# Designing an antibody Fv against an ArsR family regulator

The target was an ArsR family transcriptional regulator from Candidatus Lokiarchaeota.

Target sequence: MVDHAFYLKAVNNPIRREMLRFLNEVEKTSQEDLFEKLKANNILDKEDVFKYNIDYLIQADCVKKIEEDGNKINFKILQAGKVIEKY

Starting VH and VL, each numbered sequentially: VH: QVQLQQSGAELARPGASVKLSCKASGYTFTLVLISWVKQRTGQGLEWIGENAPAIDSAYHNEKFRGKATLTADKSSSTAYVQLSSLTSEDSAVYFCARSDYETYETYWGQGTLVTVSA VL: DVLMTQTPLSLPVSLGDQASISCRSSQSLLDFIGGNDLEWYLQKPGQSPKLLIYKASNRDSGVPDRFSGSGSGTDFTLKISRVEAEDLGVYYCFQDYLLPYTFGGGTKLEIK

A model of the two together, with the target as the first chain:
């Protein structure tokens, strides 16, 4: 179980809240599509900033990383990430 | 009980690199975020970035991109900052710090003095 | 980046005086769960910074009750009701809400 204080720190950030908002809209999306959507909405523009923040949400059990054939990376929203949308 | 032990003072020439360490001791490293802070003599504090060892990732303040590189070794509970292409402006004390997420108890290392001189 | 502006830069006092330090942020520090992500630190010469106040108004463990923090959003204040010699040094505000995290420029509390 993820530590509650870590979870709150993870979701209490504007970049990560926008990541969760987009993932709640589609439930699952590719790494490329999510990154480009965040760039298009002026949320972030650097790949390392994207990786830091999405990894933070994965560690908080809000997002699951799915590696598929051809080394394609997808992200799927988890229940803890869905709960935050109600705030 | 929780301590942050930083590596010793560094004397370096311009253009060199140095790698500073911050070893966490105590019970758990699993949810540790380690901040790095720069302070030039007689000046204020600047936040460099943070190591997130549990996720093998780090955030770099854009001001320090290309100057400071943050890494960590989870197995030894040690965070690192490497300073490259040193100039006199890099002469400073460098602190590492962490805060407990629930209690906000803070732990600061003792600081590492870096001196860059020709 | 969030600009953190502290005033005054230097605050000369006599022991026993009341002291007040202001910190203004260029963006709101009120987070999504209703907390103000603003900290106050004291740094004495030759020492590491020491946390005084977290979440704008909560004293860290062991901090005397003569220290109080207040404010919300963009305007924050640290007050010391009766300055003691142990309180002398440089005070910094710090925000840990919007990346990159930023310090204020500092306020030196010193004897007249």
């Amino acid at each position: 179980m993820v530590d509650h204080a870590f979870y709150l720190k993870a979701v209490n950030n504007p970049i990560r809240r926008e990541m969760l908002r987009f993932l709640n809209e589609v439930e699952k999306t590719s790494q490329e599509d999510l990154f480009e959507k965040l760039k298009a909405n002026n949320i972030l523009d650097k790949e390392d900033v994207f990786k830091y923040n999405i990894d933070y949400l994965i560690q908080a059990d809000c997002v699951k990383k799915i590696e598929e054939d051809g080394n394609k990376i997808n992200f799927k929203i988890l229940q803890a990430g869905k709960v935050i949308e109600k705030y | 009980q929780v301590q942050l032990q930083q590596s010793g003072a560094e004397l370096a020439r311009p253009g060199a690199s140095v790698k500073l360490s911050c070893k966490a001791s105590g019970y758990t490293f699993t949810l540790v975020l380690i901040s790095w802070v720069k302070q030039r003599t007689g000046q204020g504090l600047e936040w460099i970035g943070e190591n997130a060892p549990a996720i093998d990732s780090a955030y770099h303040n854009e001001k320090f991109r290309g100057k400071a590189t943050l890494t960590a070794d989870k197995s030894s509970s040690t965070a690192y900052v490497q300073l490259s292409s040193l100039t006199s402006e890099d002469s400073a004390v460098y602190f590492c710090a962490r805060s407990d997420y629930e209690t906000y108890e803070t732990y600061w290392g003792q600081g590492t003095l870096v001196t860059v001189s020709a | 980046d969030v600009l953190m502006t502290q005033t005054p830069l230097s605050l000369p006092v006599s022991l026993g005086d009341q002291a007040s330090i202001s910190c203004r942020s260029s963006q709101s520090l009120l987070d999504f769960i209703g907390g103000n992500d603003l900290e106050w630190y004291l740094q004495k010469p030759g020492q590491s910074p020491k946390l005084l106040i977290y979440k704008a108004s909560n004293r860290d463990s062991g901090v005397p009750d003569r220290f109080s923090g207040s404010g919300s959003g963009t305007d924050f204040t640290l007050k010391i009701s009766r300055v003691e010699a142990e309180d002398l040094g440089v005070y910094y505000c710090f925000q840990d809400y919007l990346l990159p995290y930023t310090f204020g420029g500092g306020t030196k509390l010193e004897i007249k």

All structures and binding effects described here came from calculation rather than experiment.

## Round 1

The first substitution was I to A at VL position 33, where the isoleucine only grazed target N12. It was predicted to be harmless but no gain, so the starting design remained the running best. Alanine grazed N12 too, and although VH L33 lost its packing on target Y56, the larger side chain seemed dispensable.

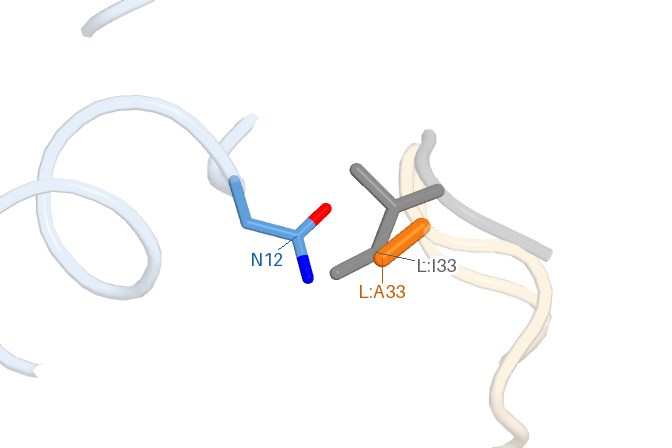
VL I33A beside target N12, with the old side chain gray, the new one orange and the target blue. In every panel, a dashed line is a polar contact in that particular model; the text follows the consensus of the predictions, so the two can differ.

## Round 2

VH I55, which lay against target D55, Y56 and Q59, was changed to L. Predicted binding was essentially unchanged, and I55 stayed. Leucine reached the same residues, suggesting that this helical surface accepted either branching pattern.

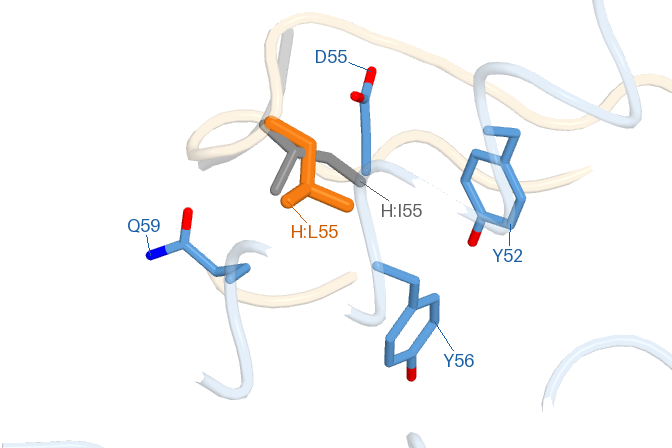
VH I55L with target Y52, D55, Y56 and Q59.

## Round 3

Next came F to I at VL position 32. The phenylalanine packed against target N12, N13, P14 and R17, and its backbone hydrogen-bonded to N12. The calculation disfavored the substitution, and F32 was retained. No reliable pose emerged, but a shorter, branched side chain probably could not cover this patch as the flat ring had.

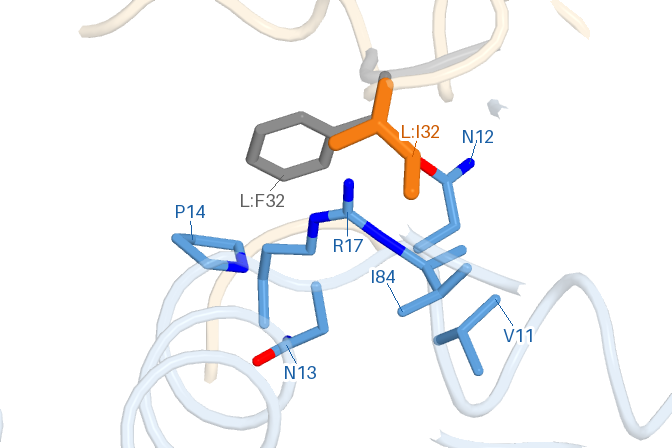
VL F32I with target V11, N12, N13, P14, R17 and I84.

## Round 4

VH Y59 rested on target V49 and Y52 and was replaced by W. The variant was a much poorer predicted binder and was dropped. Its placement was uncertain, though the larger indole may have been too bulky for the site.

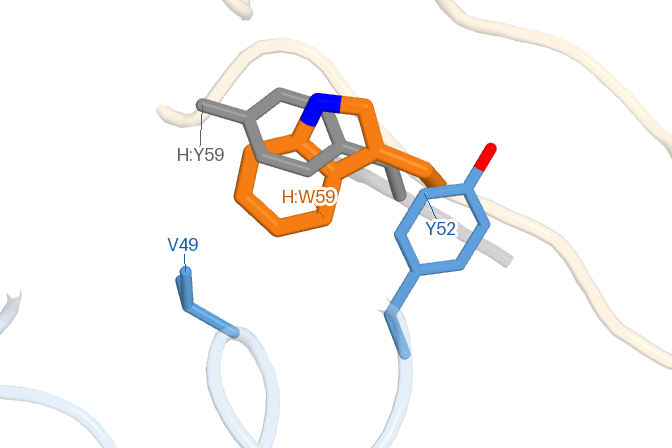
VH Y59W with target V49 and Y52.

## Round 5

The substitution D to Y at VL position 31 replaced a residue that touched and hydrogen-bonded to target N12. It was predicted to be severely damaging, so D31 stayed. The complex could not be modelled with confidence. Plausibly, the ring both removed a compact hydrogen-bond acceptor and crowded N12.

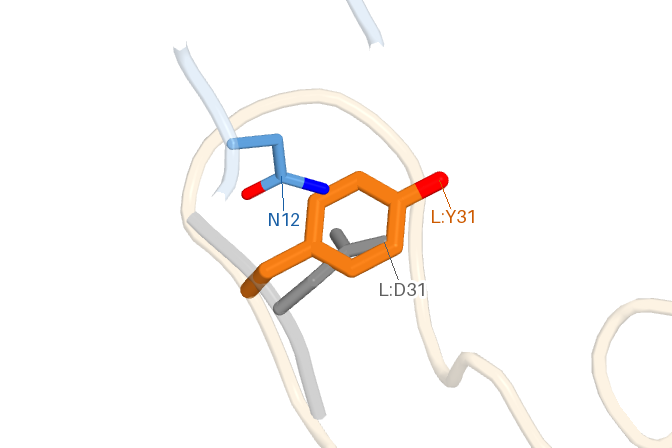
VL D31Y with target N12.

## Round 6

This round combined A to G at VH position 54 with Y to V at VL position 97. The alanine had brushed target Q59, and the tyrosine had packed on target P14. Predicted binding was sharply reduced, and neither was kept. No dependable pose resulted. Losing a ring against proline or loosening the VH loop could have been responsible, but the effects were not separated.

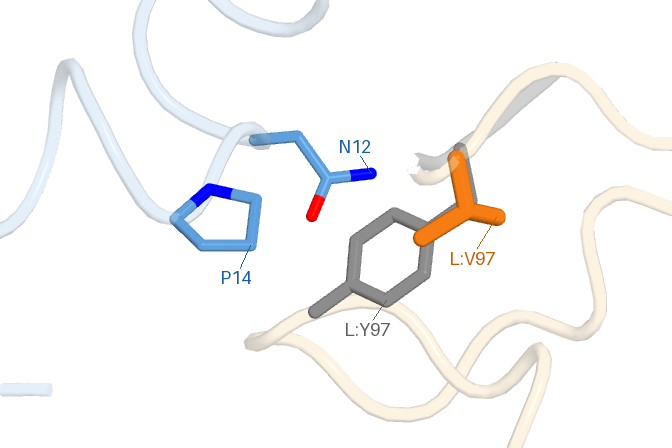
VL Y97V, laid onto the earlier design's pose, with target N12 and P14.

## Round 7

VH A54, with its marginal contact to target Q59, was changed to I. The calculation strongly favored this variant, which became the running best. Isoleucine packed against both Q59 and target F6, probably filling space that a methyl group had left empty and burying more nonpolar surface.

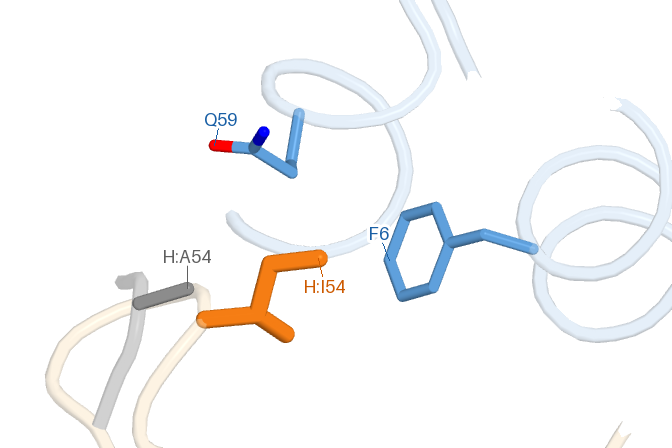
VH A54I with target F6 and Q59.

## Round 8

Y to F at VH position 59 removed the hydroxyl from the ring lying on target V49 and Y52. The substitution was predicted to be tolerated, without advantage, and Y59 remained. Phenylalanine made the same contacts. Taken with round 4, this suggested that ring size mattered more than the hydroxyl.

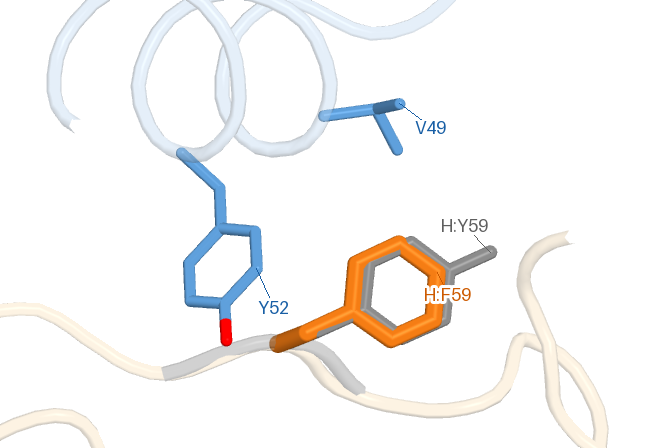
VH Y59F with target V49 and Y52.

## Round 9

VH L31 had touched target F6 in the starting design but had no consistent partner in the running best. Changing it to R was predicted to be helpful, and the variant became the running best. Arginine formed a salt bridge with target D3, while VH Y101 gained a hydrogen bond to the same residue. A long, positive side chain apparently suited this acidic spot near the target's N terminus.

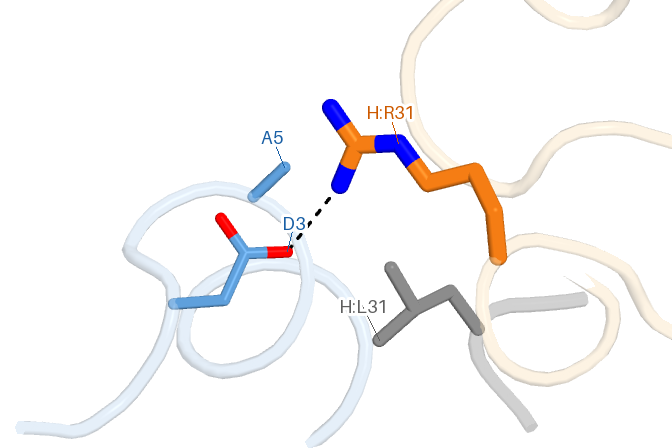
VH L31R with target D3 and A5.

## Round 10

Y to N at VH position 101 was paired with Y to D at VL position 101. The VH tyrosine had hydrogen-bonded to target D3 and packed on A5 and F6, whereas the VL tyrosine had only skimmed target K9. The pair was predicted to be very harmful and was discarded.

VH N101 touched target A5 and K9 but not D3 or F6, and VL D101 had no stable target contact. VL D96 regained a salt bridge to K9 seen in the starting design, evidently without compensating. The loss of either ring might have caused the decline.

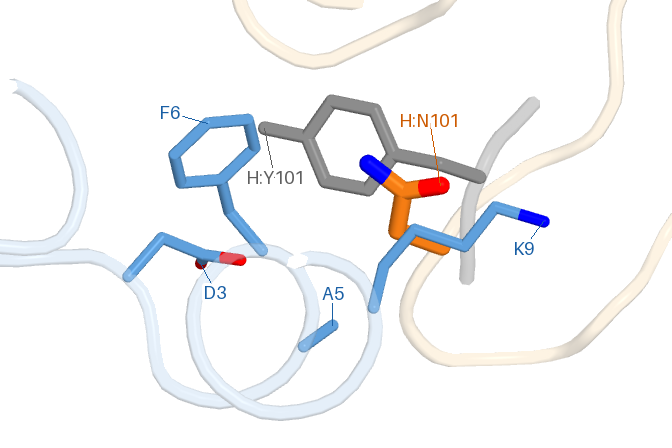
VH Y101N with target D3, A5, F6 and K9.

## Round 11

Here L to D at VH position 33 accompanied D to S at VL position 96. The leucine had lightly touched target K9 and Y56, and the aspartate had no steady contact in the running best. The result was a better predicted binder, and both substitutions were carried forward.

VH D33 formed a salt bridge with K9 and a hydrogen bond to Y56, while VL S96 made no lasting contact. VH E50 also paired with K9 and packed on target Y52. VH Y101 shifted from target D3 and F6 toward L8. Surrounding the lysine with VH carboxylates was a likely source of the gain, although neither substitution was tested alone.

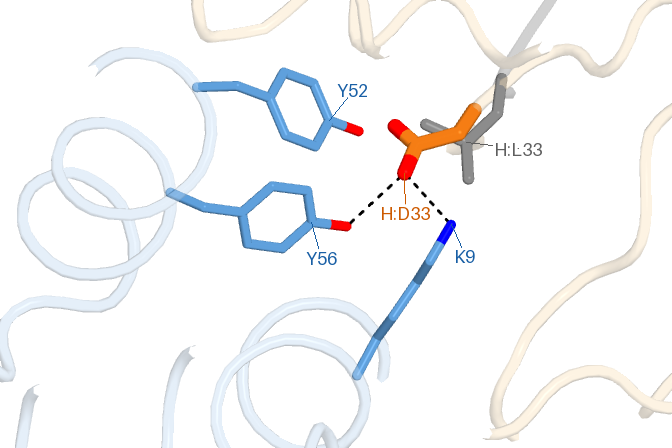
VH L33D with target K9, Y52 and Y56.

## Round 12

VH Y104, which made no regular contact with the target, was changed to D. Predicted binding was reduced, and the running best stood. Aspartate made no contact either, but VH E50 lost its salt bridge to target K9. VH Y101 gave up target L8 and a hydrogen bond to N12, moving onto F6. Y104 may therefore have supported the shape of CDR-H3.

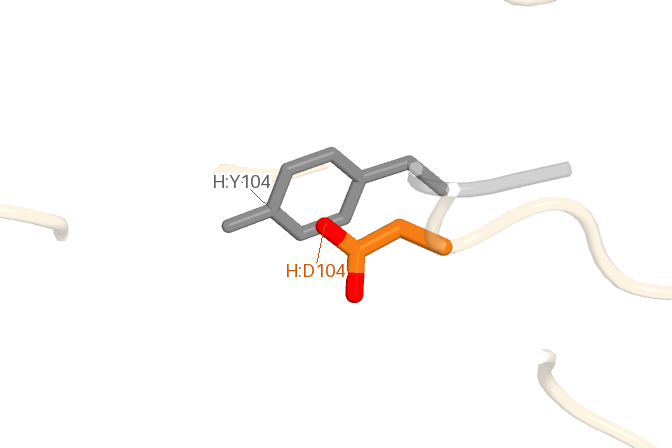
VH Y104D, with no target residue close enough to be drawn.

## Round 13

D to W at VH position 100 replaced a residue at the fringe of target A5. The substitution was disfavored by the calculation and was not adopted. Tryptophan packed on A5, but VH E102 lost contact with target H4. The bulky ring may have disturbed the loop more than its packing repaid.

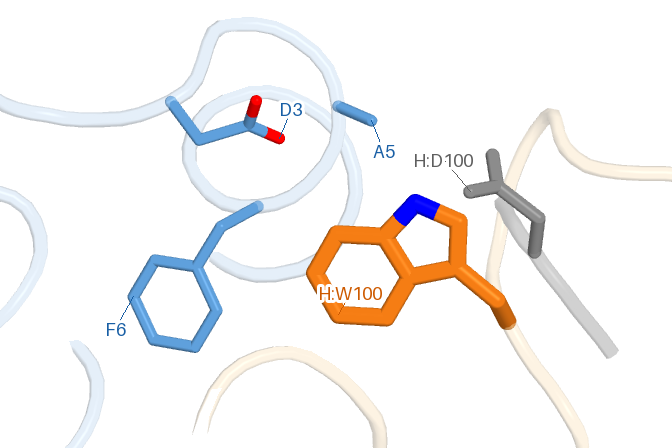
VH D100W with target D3, A5 and F6.

## Round 14

Y to F at VH position 101 was combined with Y to D at VH position 104. Y101 had packed on target A5, L8, K9 and N12 and hydrogen-bonded to N12, while Y104 had no steady contact. The combination was predicted to be damaging and was set aside.

F101 lay on target A5, F6 and K9, without the hydrogen bond. VH E50 lost its bridge to target K9, and VH E102 left target H4. Because D104 alone had been disfavored, the missing Y101 hydroxyl could not be singled out.

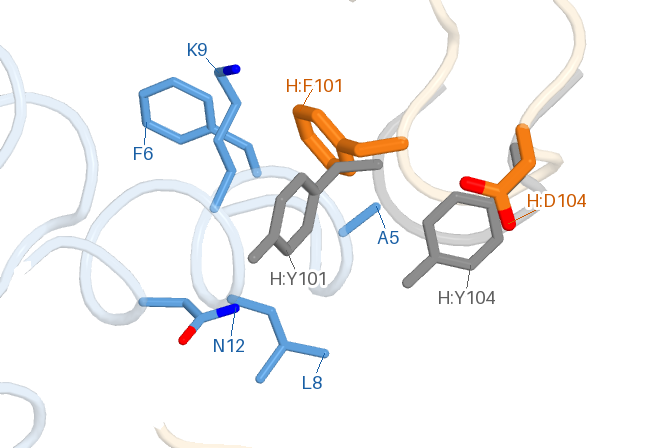
VH Y101F and Y104D with target A5, F6, L8, K9 and N12.

## Round 15

I to L at VH position 34 was tried with Y to D at VH position 104. Neither original residue had a persistent target contact. This variant was a poorer predicted binder, and the running best was retained. The new residues also lacked contacts, while VH Y101 again traded target L8 and N12 for F6. That recurring shift pointed to D104 as the likelier cause.

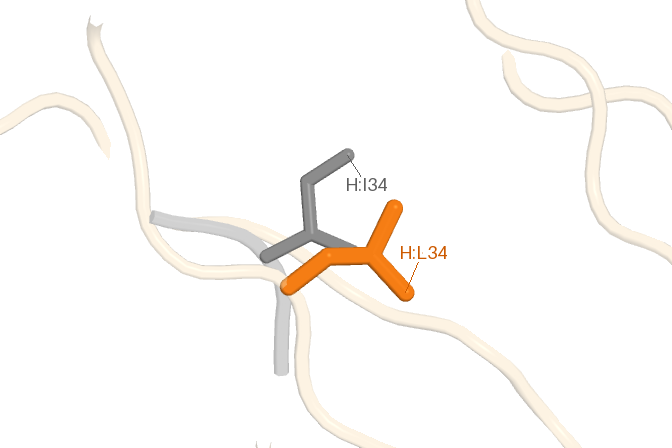
VH I34L, with no target residue close enough to be drawn.

## Round 16

I to L at VH position 34, which had no steady contact, was joined by I to L at VL position 33, which grazed target N12. Together they were predicted to be harmless but no improvement, and neither was kept. VL L33 packed on target L8 and N12, contacts that brought no evident benefit. VH L34 still had no partner, and its apparent tolerance further implicated D104 in round 15.

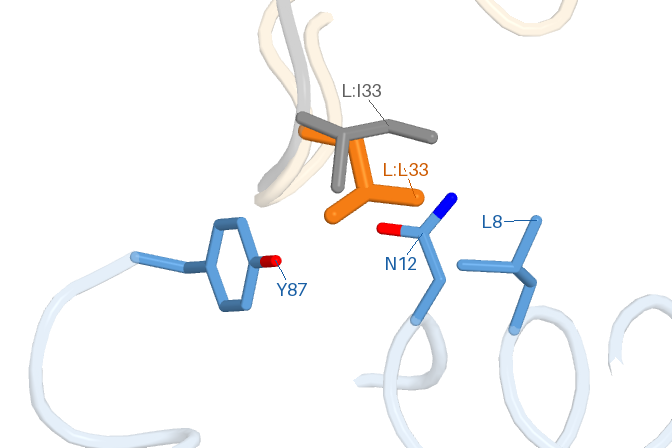
VL I33L with target L8, N12 and Y87.

## What the predictions favored

The best design overall came from round 11. It carried R31, D33 and I54 in VH and S96 in VL, had a confidently modelled interface, and was a far better predicted binder than the starting design.

Final sequences: VH: QVQLQQSGAELARPGASVKLSCKASGYTFTRVDISWVKQRTGQGLEWIGENAPIIDSAYHNEKFRGKATLTADKSSSTAYVQLSSLTSEDSAVYFCARSDYETYETYWGQGTLVTVSA VL: DVLMTQTPLSLPVSLGDQASISCRSSQSLLDFIGGNDLEWYLQKPGQSPKLLIYKASNRDSGVPDRFSGSGSGTDFTLKISRVEAEDLGVYYCFQSYLLPYTFGGGTKLEIK

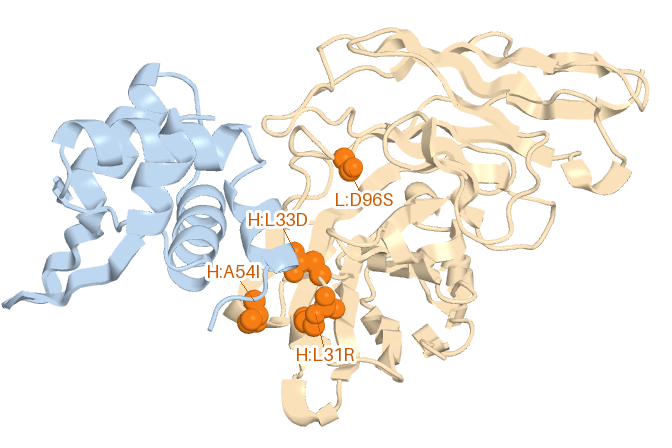
The final complex, with the target pale blue, the binder pale orange and the side chains that differ from the start as orange spheres.

The predictions favored nonpolar packing combined with matched charges. VH position 54 called for a sizeable hydrophobic side chain against target F6 and Q59. Either I or L served at VH 55, beside target Y56, and either Y or F at VH 59, on target V49 and Y52. The best design met target D3 with positive VH R31, and target K9 with acidic VH D33 and E50. VH E62 and R65 paired with target K46 and D48 but were never varied.

Around target N12 and P14, the calculations preferred a small polar residue at VL 31 and an aromatic ring at VL 32. Tyrosines at VL 97, VH 101 and VL 101 seemed worth keeping, though each was changed only in combination. The changes to avoid were oversized rings at VH 59, VH 100 and VL 31, and aspartate in place of VH Y104, a residue that appeared to matter without steadily touching the target.